# Fitting an antibody to the helices of a phage protein

One tyrosine on this phage protein meets both chains of the starting antibody Fv, hydrogen bonding to a heavy-chain (VH) loop while touching a light-chain (VL) phenylalanine. Around it lies a largely helical surface rich in aromatic and aliphatic side chains.

The target sequence: MSKRTDNFIYFCKYYFSDYLPSLGIEVLNHNETSHGTMEGVKTYYIANILYEGQELTITIDLEEFNNATSMHNMLEIVNKHTYNCMFMYDMDTHSTKDIDDFFKLMYF

The starting design: VH: QVQLQQPGAEVVKPGASVRLSCKASGYSVRFYALNWVKQRPGQGLEWIGNIVFGNGYTNHNEKFKSKATLTADTSSSTAYMQLSSLTSDDSAVYYCARPLPFSHVMAYWGQGTTLTVSS VL: DVQMTQSPASLSVSVGETVTITCRASENIWEGLAWYQQKQGKSPQLLVYAADELAAGVPSRFSGSGSGTQYSLKINSLQSEDFGSYYCQHDFSPPLTFGSGTKLEIK

A model of the two together, with the target as the first chain:
Amino acid sequence: MSKRTDNFIYFCKYYFSDYLPSLGIEVLNHNETSHGTMEGVKTYYIANILYEGQELTITIDLEEFNNATSMHNMLEIVNKHTYNCMFMYDMDTHSTKDIDDFFKLMYF
Amino acid sequence: QVQLQQPGAEVVKPGASVRLSCKASGYSVRFYALNWVKQRPGQGLEWIGNIVFGNGYTNHNEKFKSKATLTADTSSSTAYMQLSSLTSDDSAVYYCARPLPFSHVMAYWGQGTTLTVSS
Amino acid sequence: DVQMTQSPASLSVSVGETVTITCRASENIWEGLAWYQQKQGKSPQLLVYAADELAAGVPSRFSGSGSGTQYSLKINSLQSEDFGSYYCQHDFSPPLTFGSGTKLEIK
Repeated sequence: MSKRTDNFIYFCKYYFSDYLPSLGIEVLNHNETSHGTMEGVKTYYIANILYEGQELTITIDLEEFNNATSMHNMLEIVNKHTYNCMFMYDMDTHSTKDIDDFFKLMYF
Repeated sequence: QVQLQQPGAEVVKPGASVRLSCKASGYSVRFYALNWVKQRPGQGLEWIGNIVFGNGYTNHNEKFKSKATLTADTSSSTAYMQLSSLTSDDSAVYYCARPLPFSHVMAYWGQGTTLTVSS
Repeated sequence: DVQMTQSPASLSVSVGETVTITCRASENIWEGLAWYQQKQGKSPQLLVYAADELAAGVPSRFSGSGSGTQYSLKINSLQSEDFGSYYCQHDFSPPLTFGSGTKLEIK
């Protein structure tokens, strides 16, 4: 694994081990995974969270970090994945009012 | 329109307990922690801890773990901090603060409650 | 636990001058650093988050910078309303800690 890929894995590990749980979001497990393709090794970070009694899966293609310009930018990338995961669940299970309030979370 | 309402002042006797309140309005509280911050007269800011409304999850500064008990009532949008075994060292302004989304950055602050522990 | 070392403790400066306040974290805080302004008798107010992002309504004469363990707040062309106390805070993961503060006074 490249030094840059190791840095992205370290950031994701810290995010799911420390950051997200500190916000009160329970993380059940998380790990990197890799597989070979015609274009080389692809690496993903996978986490399972518990949200309203349901196990939800967050999957991050580590190539999303290739154009990150700062550590804050990496945080924004992973937070967006967490938001989308929870938002898609809420779209399926909550009233229009609750969904509208949740949607505003990322804009206020 | 985000507002955090705190009583302006409390006066209590040494050895007693007090429960400070912070009522939130203008947003959906279930996704946010509420932070508590202490400031003694003429001194800096100390983070006490926080509590997430939705599930009651707490983070604490170890210094305050035996002193402060954090609770929250989502239905009334109100967070509480109980301070026990009060001494003069507990005389301070206590702020509540709400973070930015998916963050611990304290974007919105209450006006603070001035606690005076006086014999 | 992350400790924040803030300097200077105080500055005496004139309107129109440029000031820089610094914070050093005891470990990498991933640009999880905020700056707050507190005027006498008032609540703190957020100025900067994520090391360099200006909070809504904050004048452009304020700017933040830094990465890793070294961070700065710069105030260009200081105005009379800018006097007060300034605090940095790391905010990536609890426990959250504040710097000791910088009191900015009129010369």

That tyrosine is Tyr19. Antibody residues always carry a VH or VL label here, and unlabeled residues belong to the target. Numbering runs sequentially along each chain. Every structure and outcome below is computed, not measured.

## Round 1: VH Tyr32Leu and VH Val52Met

VH Tyr32, in CDR-H1, rests on Leu105, while VH Val52, in CDR-H2, only grazes Leu23 and Gly24. Swapping both reduces predicted binding, so the starting design stays.

The leucine still reaches Leu105 and the methionine settles against Leu23, so these contacts offer no clear explanation.

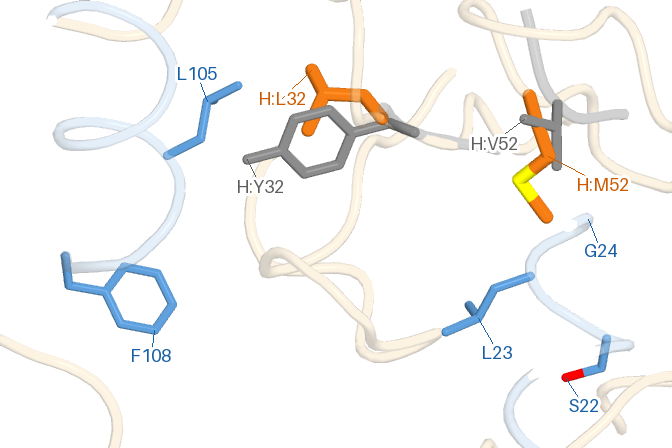
VH Tyr32Leu and VH Val52Met near Leu23, Gly24 and Leu105, with old side chains gray, new ones orange and target residues blue. Here and below, any dashes link polar atoms that lie close in one sampled model; the text follows the consensus of the predictions, so the two can differ.

## Round 2: VH Gly54Arg and VH Ser103Thr

VH Gly54, in CDR-H2, has no steady contact, and VH Ser103, in CDR-H3, brushes Tyr19 and Leu23. Predicted binding improves, making this the best design so far.

The arginine hydrogen bonds to the Gly24 backbone and lies against Tyr51, while the threonine remains marginal. VL Asp91 also gains a hydrogen bond to Tyr19. The arginine's reach plausibly helps, though neither swap is tested alone.

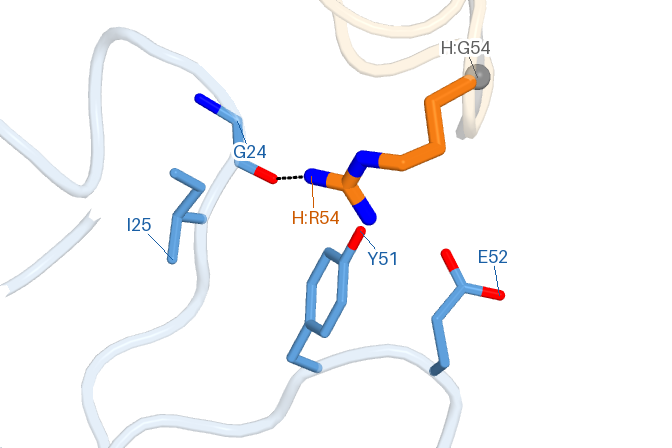
VH Gly54Arg beside Gly24, Ile25, Tyr51 and Glu52.

## Round 3: VH Tyr32Asp

Aspartate replaces the VH Tyr32 ring that covers Leu105. The model finds this design far less likely to bind, and the tyrosine stays.

The aspartate makes no steady contact, the antibody shifts, and VH Arg54 loses its bond to Gly24. A short, charged side chain is probably a poor partner for this hydrophobic spot.

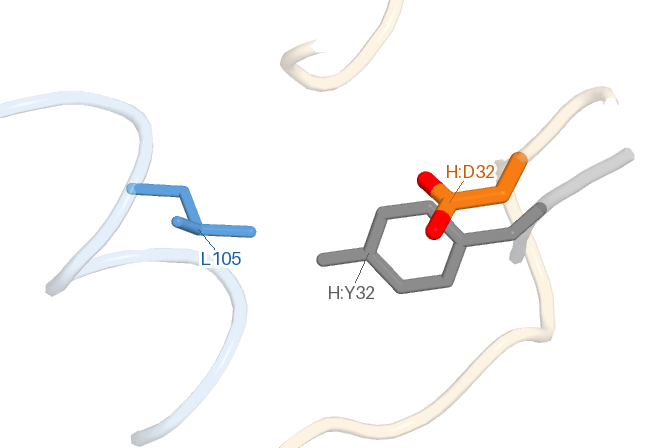
VH Tyr32Asp with Leu105.

## Round 4: VH Phe53Pro, VH Leu100Tyr and VH Thr103Ser

Neither VH Phe53 nor VH Leu100 holds a steady contact, and VH Thr103 skims Tyr19 and Leu23. Predicted binding is essentially unchanged, and the swaps are not kept.

The proline stays clear of the target, the tyrosine just reaches Phe108, and the serine behaves like the threonine. Gains and losses elsewhere may cancel.

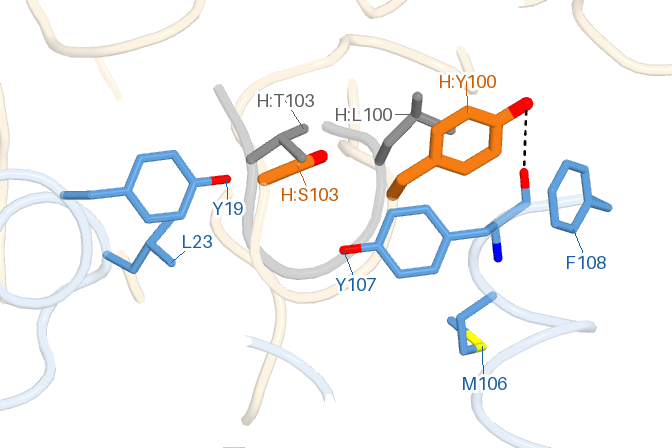
VH Thr103Ser and VH Leu100Tyr near Tyr19, Leu23 and Phe108.

## Round 5: VH Phe31Met and VH Phe102Trp

VH Phe31 touches Asp98, Phe102 and Leu105. VH Phe102, in CDR-H3, sits in a pocket of Leu23, Ile25, Asn79, Thr82, Tyr83 and Met86, its backbone bonded to Tyr19. The pair is expected to reduce affinity and is dropped.

The methionine loses Asp98, the tryptophan loses Ile25, and VL Asp91 releases Tyr19. The larger ring may fit awkwardly, but either swap could be responsible.

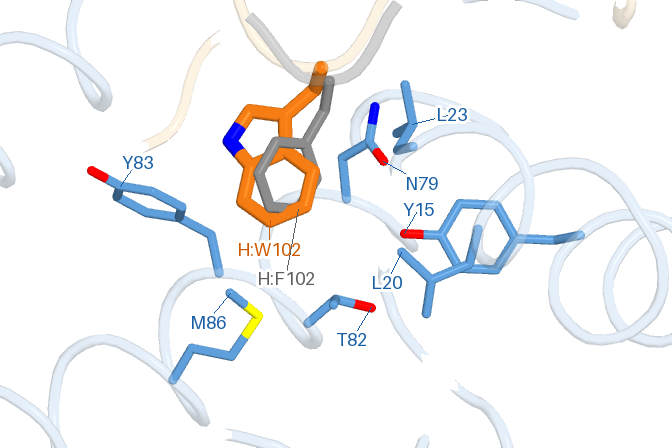
VH Phe102Trp among Leu23, Asn79, Thr82, Tyr83 and Met86.

## Round 6: VH Pro101Phe

VH Pro101, in CDR-H3, leans on Leu105. Phenylalanine here is computed to be favorable and joins the best design so far.

The ring keeps Leu105 and adds Tyr83, probably burying hydrophobic surface that proline cannot reach. Light-chain contacts rearrange too: VL Phe92 picks up Tyr19 and Leu75, while VL Asp91 lets go of Tyr19.

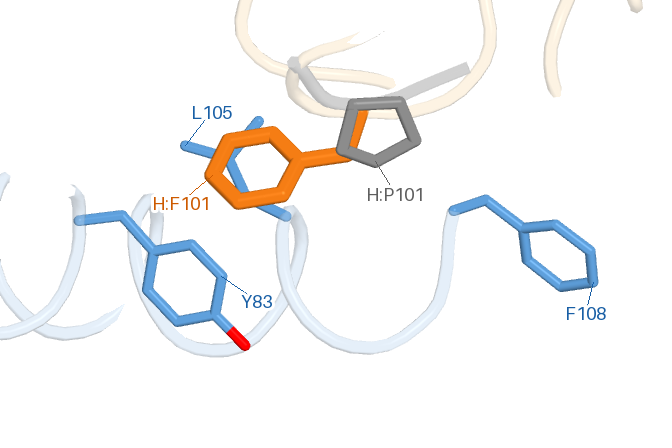
VH Pro101Phe with Tyr83, Leu105 and Phe108.

## Round 7: VH Val29Phe and VH Tyr57His

VH Val29 has no steady target contact, whereas VH Tyr57, in CDR-H2, lies across Ser22 and Gly24. Together the swaps lower predicted binding, and neither is adopted.

The histidine keeps only Gly24, and the phenylalanine finds no partner. Neighboring VH Arg30 loses a hydrogen bond to Tyr51, so the added bulk may disturb CDR-H1.

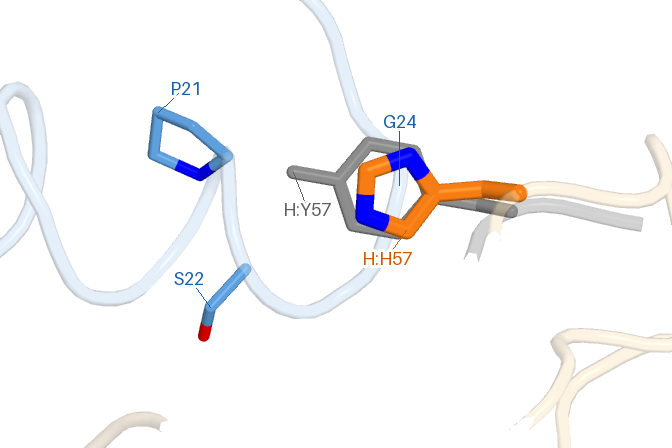
VH Tyr57His beside Pro21, Ser22 and Gly24.

## Round 8: VH Phe102Leu

VH Phe102 fills its pocket, now touching Leu20 as well, with backbone bonds to Tyr19 and Asn79. Leucine leaves predicted binding about level, so phenylalanine remains.

The smaller side chain touches Leu23, Asn79 and Thr82, and both backbone bonds disappear. VH Phe101 spreads onto Met86, perhaps compensating. The pocket apparently does not require an aromatic ring.

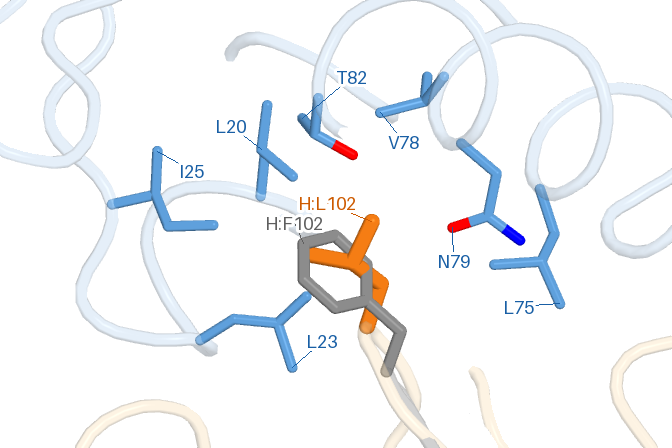
VH Phe102Leu among Leu20, Leu23, Ile25, Asn79 and Thr82.

## Round 9: VH Leu100Tyr, VH Phe102Leu and VL Gly32Met

VH Leu100 grazes Phe108, VH Phe102 occupies the pocket, and VL Gly32, in CDR-L1, makes no steady contact. This trio is expected to enhance affinity, and all three swaps are carried forward.

The tyrosine rests on Tyr107, the leucine holds both backbone bonds this time, and the methionine reaches Tyr14 and Tyr19. Methionine's flexible, nonpolar chain suits aromatic faces. It is a tempting explanation, since the other swaps appeared in neutral rounds, but its effect is not isolated.

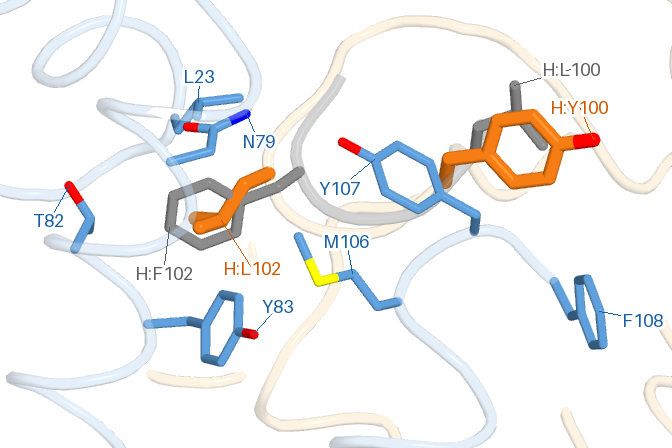
VH Phe102Leu and VH Leu100Tyr near Leu23, Asn79, Tyr83 and Tyr107.

## Round 10: VH Ala33Leu and VH Tyr57His

VH Ala33 has no steady contact. VH Tyr57 covers Ser22 and Gly24 and now hydrogen bonds to the Pro21 backbone. By the model, the variant is about as likely to bind, and it is set aside.

The leucine only brushes Ser22 and Leu23, and the histidine retains just Gly24. The tyrosine's extra contacts may contribute little.

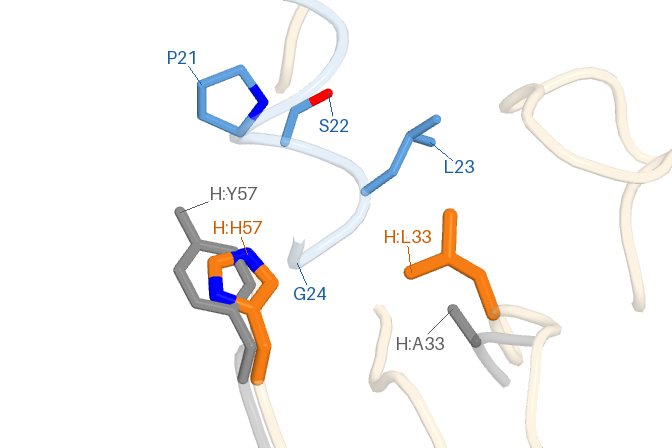
VH Tyr57His and VH Ala33Leu along Pro21, Ser22, Leu23 and Gly24.

## Round 11: VH Val52Ile, VH Leu102Lys and VL Trp30Met

VH Val52 skims Leu23 and Gly24, and VH Leu102 touches Leu23, Asn79, Thr82 and Tyr83. VL Trp30, in CDR-L1, spans Tyr10, Phe11, Met71 and Met74. The combination is computed to be unfavorable and is discarded.

The isoleucine gains Leu23, and the methionine trades Met74 for Tyr14. The lysine loses Leu23, Thr82 and the backbone bond to Asn79. Placing a charge in a mostly nonpolar pocket is a likely cost, though the other swaps may contribute.

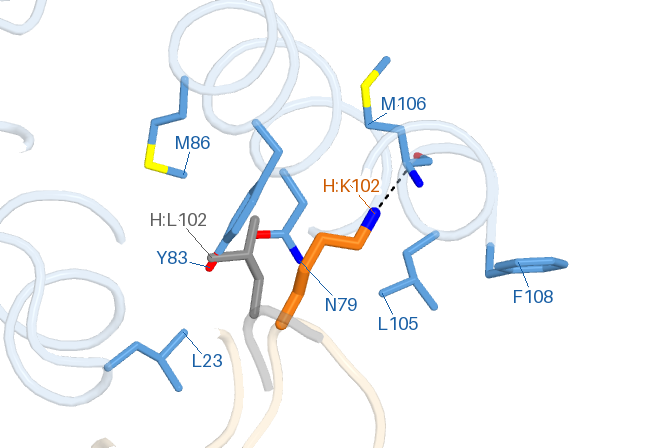
VH Leu102Lys near Leu23, Asn79, Tyr83 and Met86.

## Round 12: VH Tyr57His, VL Trp30Phe and VL Asp91Asn

VH Tyr57 lines the stretch from Pro21 to Gly24, VL Trp30 covers its hydrophobic patch, and VL Asp91, in CDR-L3, sits at the fringe of Tyr19. Predicted binding hardly moves, so the best design so far stands.

The histidine keeps the Pro21 bond and Gly24, and the asparagine stays peripheral. The phenylalanine holds Tyr10 and Met71, which may be the core of that patch.

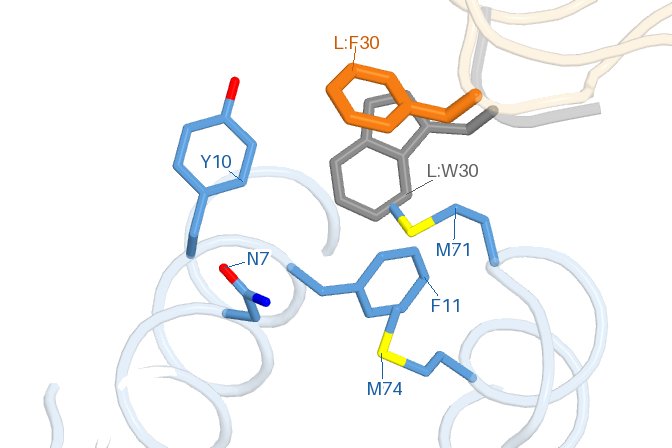
VL Trp30Phe with Tyr10, Phe11, Met71 and Met74.

## Round 13: VH Tyr57Glu and VH Leu102Tyr

VH Tyr57 contacts Pro21, Ser22 and Gly24, while VH Leu102 sits in the pocket by Asn79. Predicted binding falls sharply, and both residues stay as they were.

The glutamate is left with a glancing touch on Gly24. The new tyrosine keeps both backbone bonds and gains Ile25 and Met86, but loses Tyr83. Glutamate may cover this uncharged stretch poorly, or the tyrosine hydroxyl may be costly to bury; this round cannot separate them.

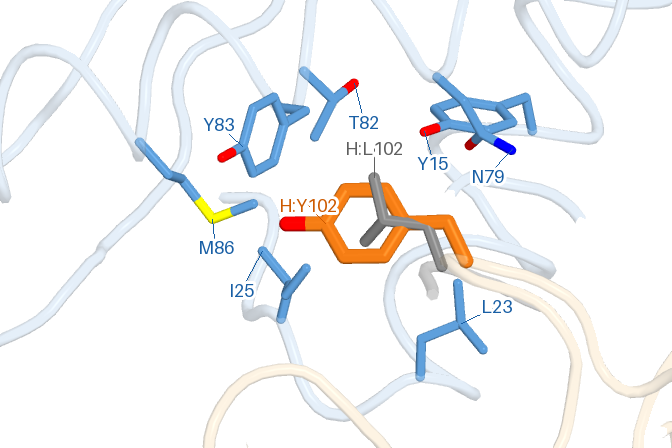
VH Leu102Tyr among Leu23, Ile25, Asn79, Thr82, Tyr83 and Met86.

## Round 14: VH Tyr57His and VL Trp30Phe

These swaps return without VL Asp91Asn, replacing the rings over Ser22 and Gly24 and over the Tyr10 patch. The computed effect is again neutral, and neither is retained.

The histidine gives up Ser22, and the phenylalanine gives up Phe11 and Met74. Smaller rings seem sufficient, and the match with round 12 suggests the charge on VL Asp91 matters little.

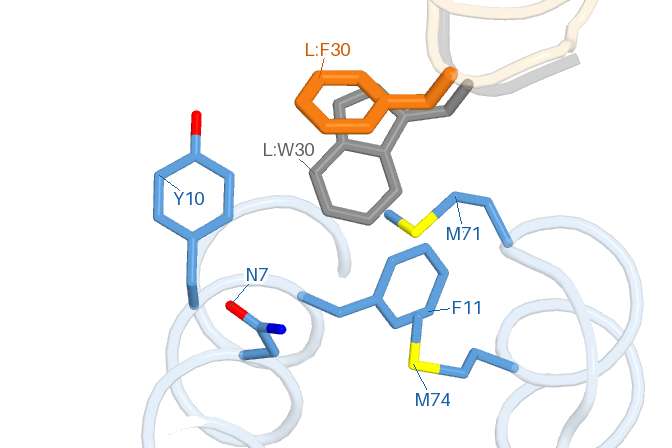
VL Trp30Phe beside Asn7, Tyr10, Phe11, Met71 and Met74.

## Round 15: VH Tyr57His and VH Met106Leu

VH Tyr57 lies along Pro21, Ser22 and Gly24, while VH Met106, in CDR-H3, has no steady contact. No real change in affinity is predicted, and the swaps are left out.

The histidine preserves the Pro21 bond, and the leucine stays off the target. Histidine's repeated neutral showing points toward VH Val29Phe as the likelier cost in round 7.

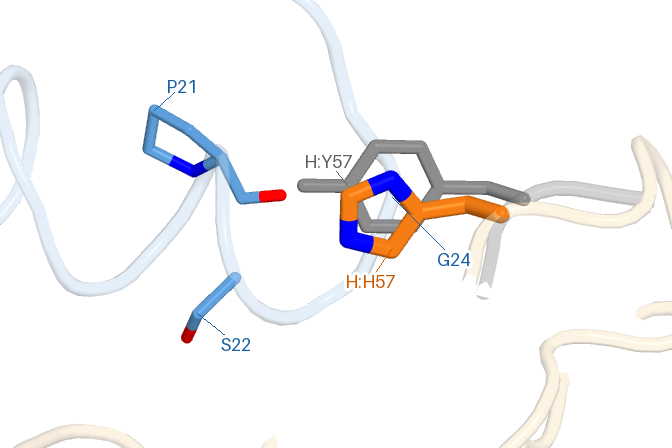
VH Tyr57His with Pro21, Ser22 and Gly24.

## What this target wants

The best design overall comes from round 9. It carries VH Gly54Arg, VH Leu100Tyr, VH Pro101Phe, VH Phe102Leu, VH Ser103Thr and VL Gly32Met. Its predicted binding is much improved over the start, and the model is confident in the interface.

The final design: VH: QVQLQQPGAEVVKPGASVRLSCKASGYSVRFYALNWVKQRPGQGLEWIGNIVFRNGYTNHNEKFKSKATLTADTSSSTAYMQLSSLTSDDSAVYYCARPYFLTHVMAYWGQGTTLTVSS VL: DVQMTQSPASLSVSVGETVTITCRASENIWEMLAWYQQKQGKSPQLLVYAADELAAGVPSRFSGSGSGTQYSLKINSLQSEDFGSYYCQHDFSPPLTFGSGTKLEIK

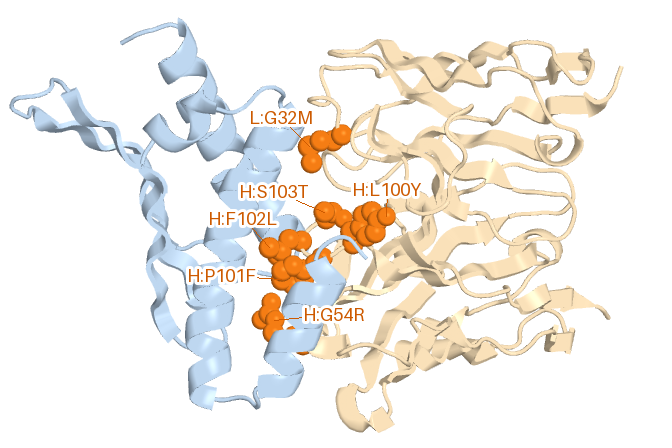
The final complex, with the target pale blue, the antibody pale orange and side chains that differ from the start as orange spheres.

The predictions favor a hydrophobic center on CDR-H3. VH Phe101, the only gain traced to a single swap, ends up against Tyr83, Met86, Phe102, Leu105 and Met106. VH position 102 suits leucine or phenylalanine, with its backbone facing Tyr19 and Asn79. Alongside, the favored design places VH Tyr32 at Leu105, VH Tyr100 on Tyr107 and VL Met32 against Tyr14 and Tyr19.

At the rim, VH Arg30 and VH Arg54 form salt bridges with Asp90 and Glu52. Tyrosine or histidine serves at VH position 57, and tryptophan or phenylalanine at VL position 30.

The clearest thing to avoid is aspartate at VH position 32. Glutamate at VH position 57 and lysine, tyrosine or tryptophan at VH position 102 also warrant caution, though each accompanies reduced predicted binding only in combination with other swaps.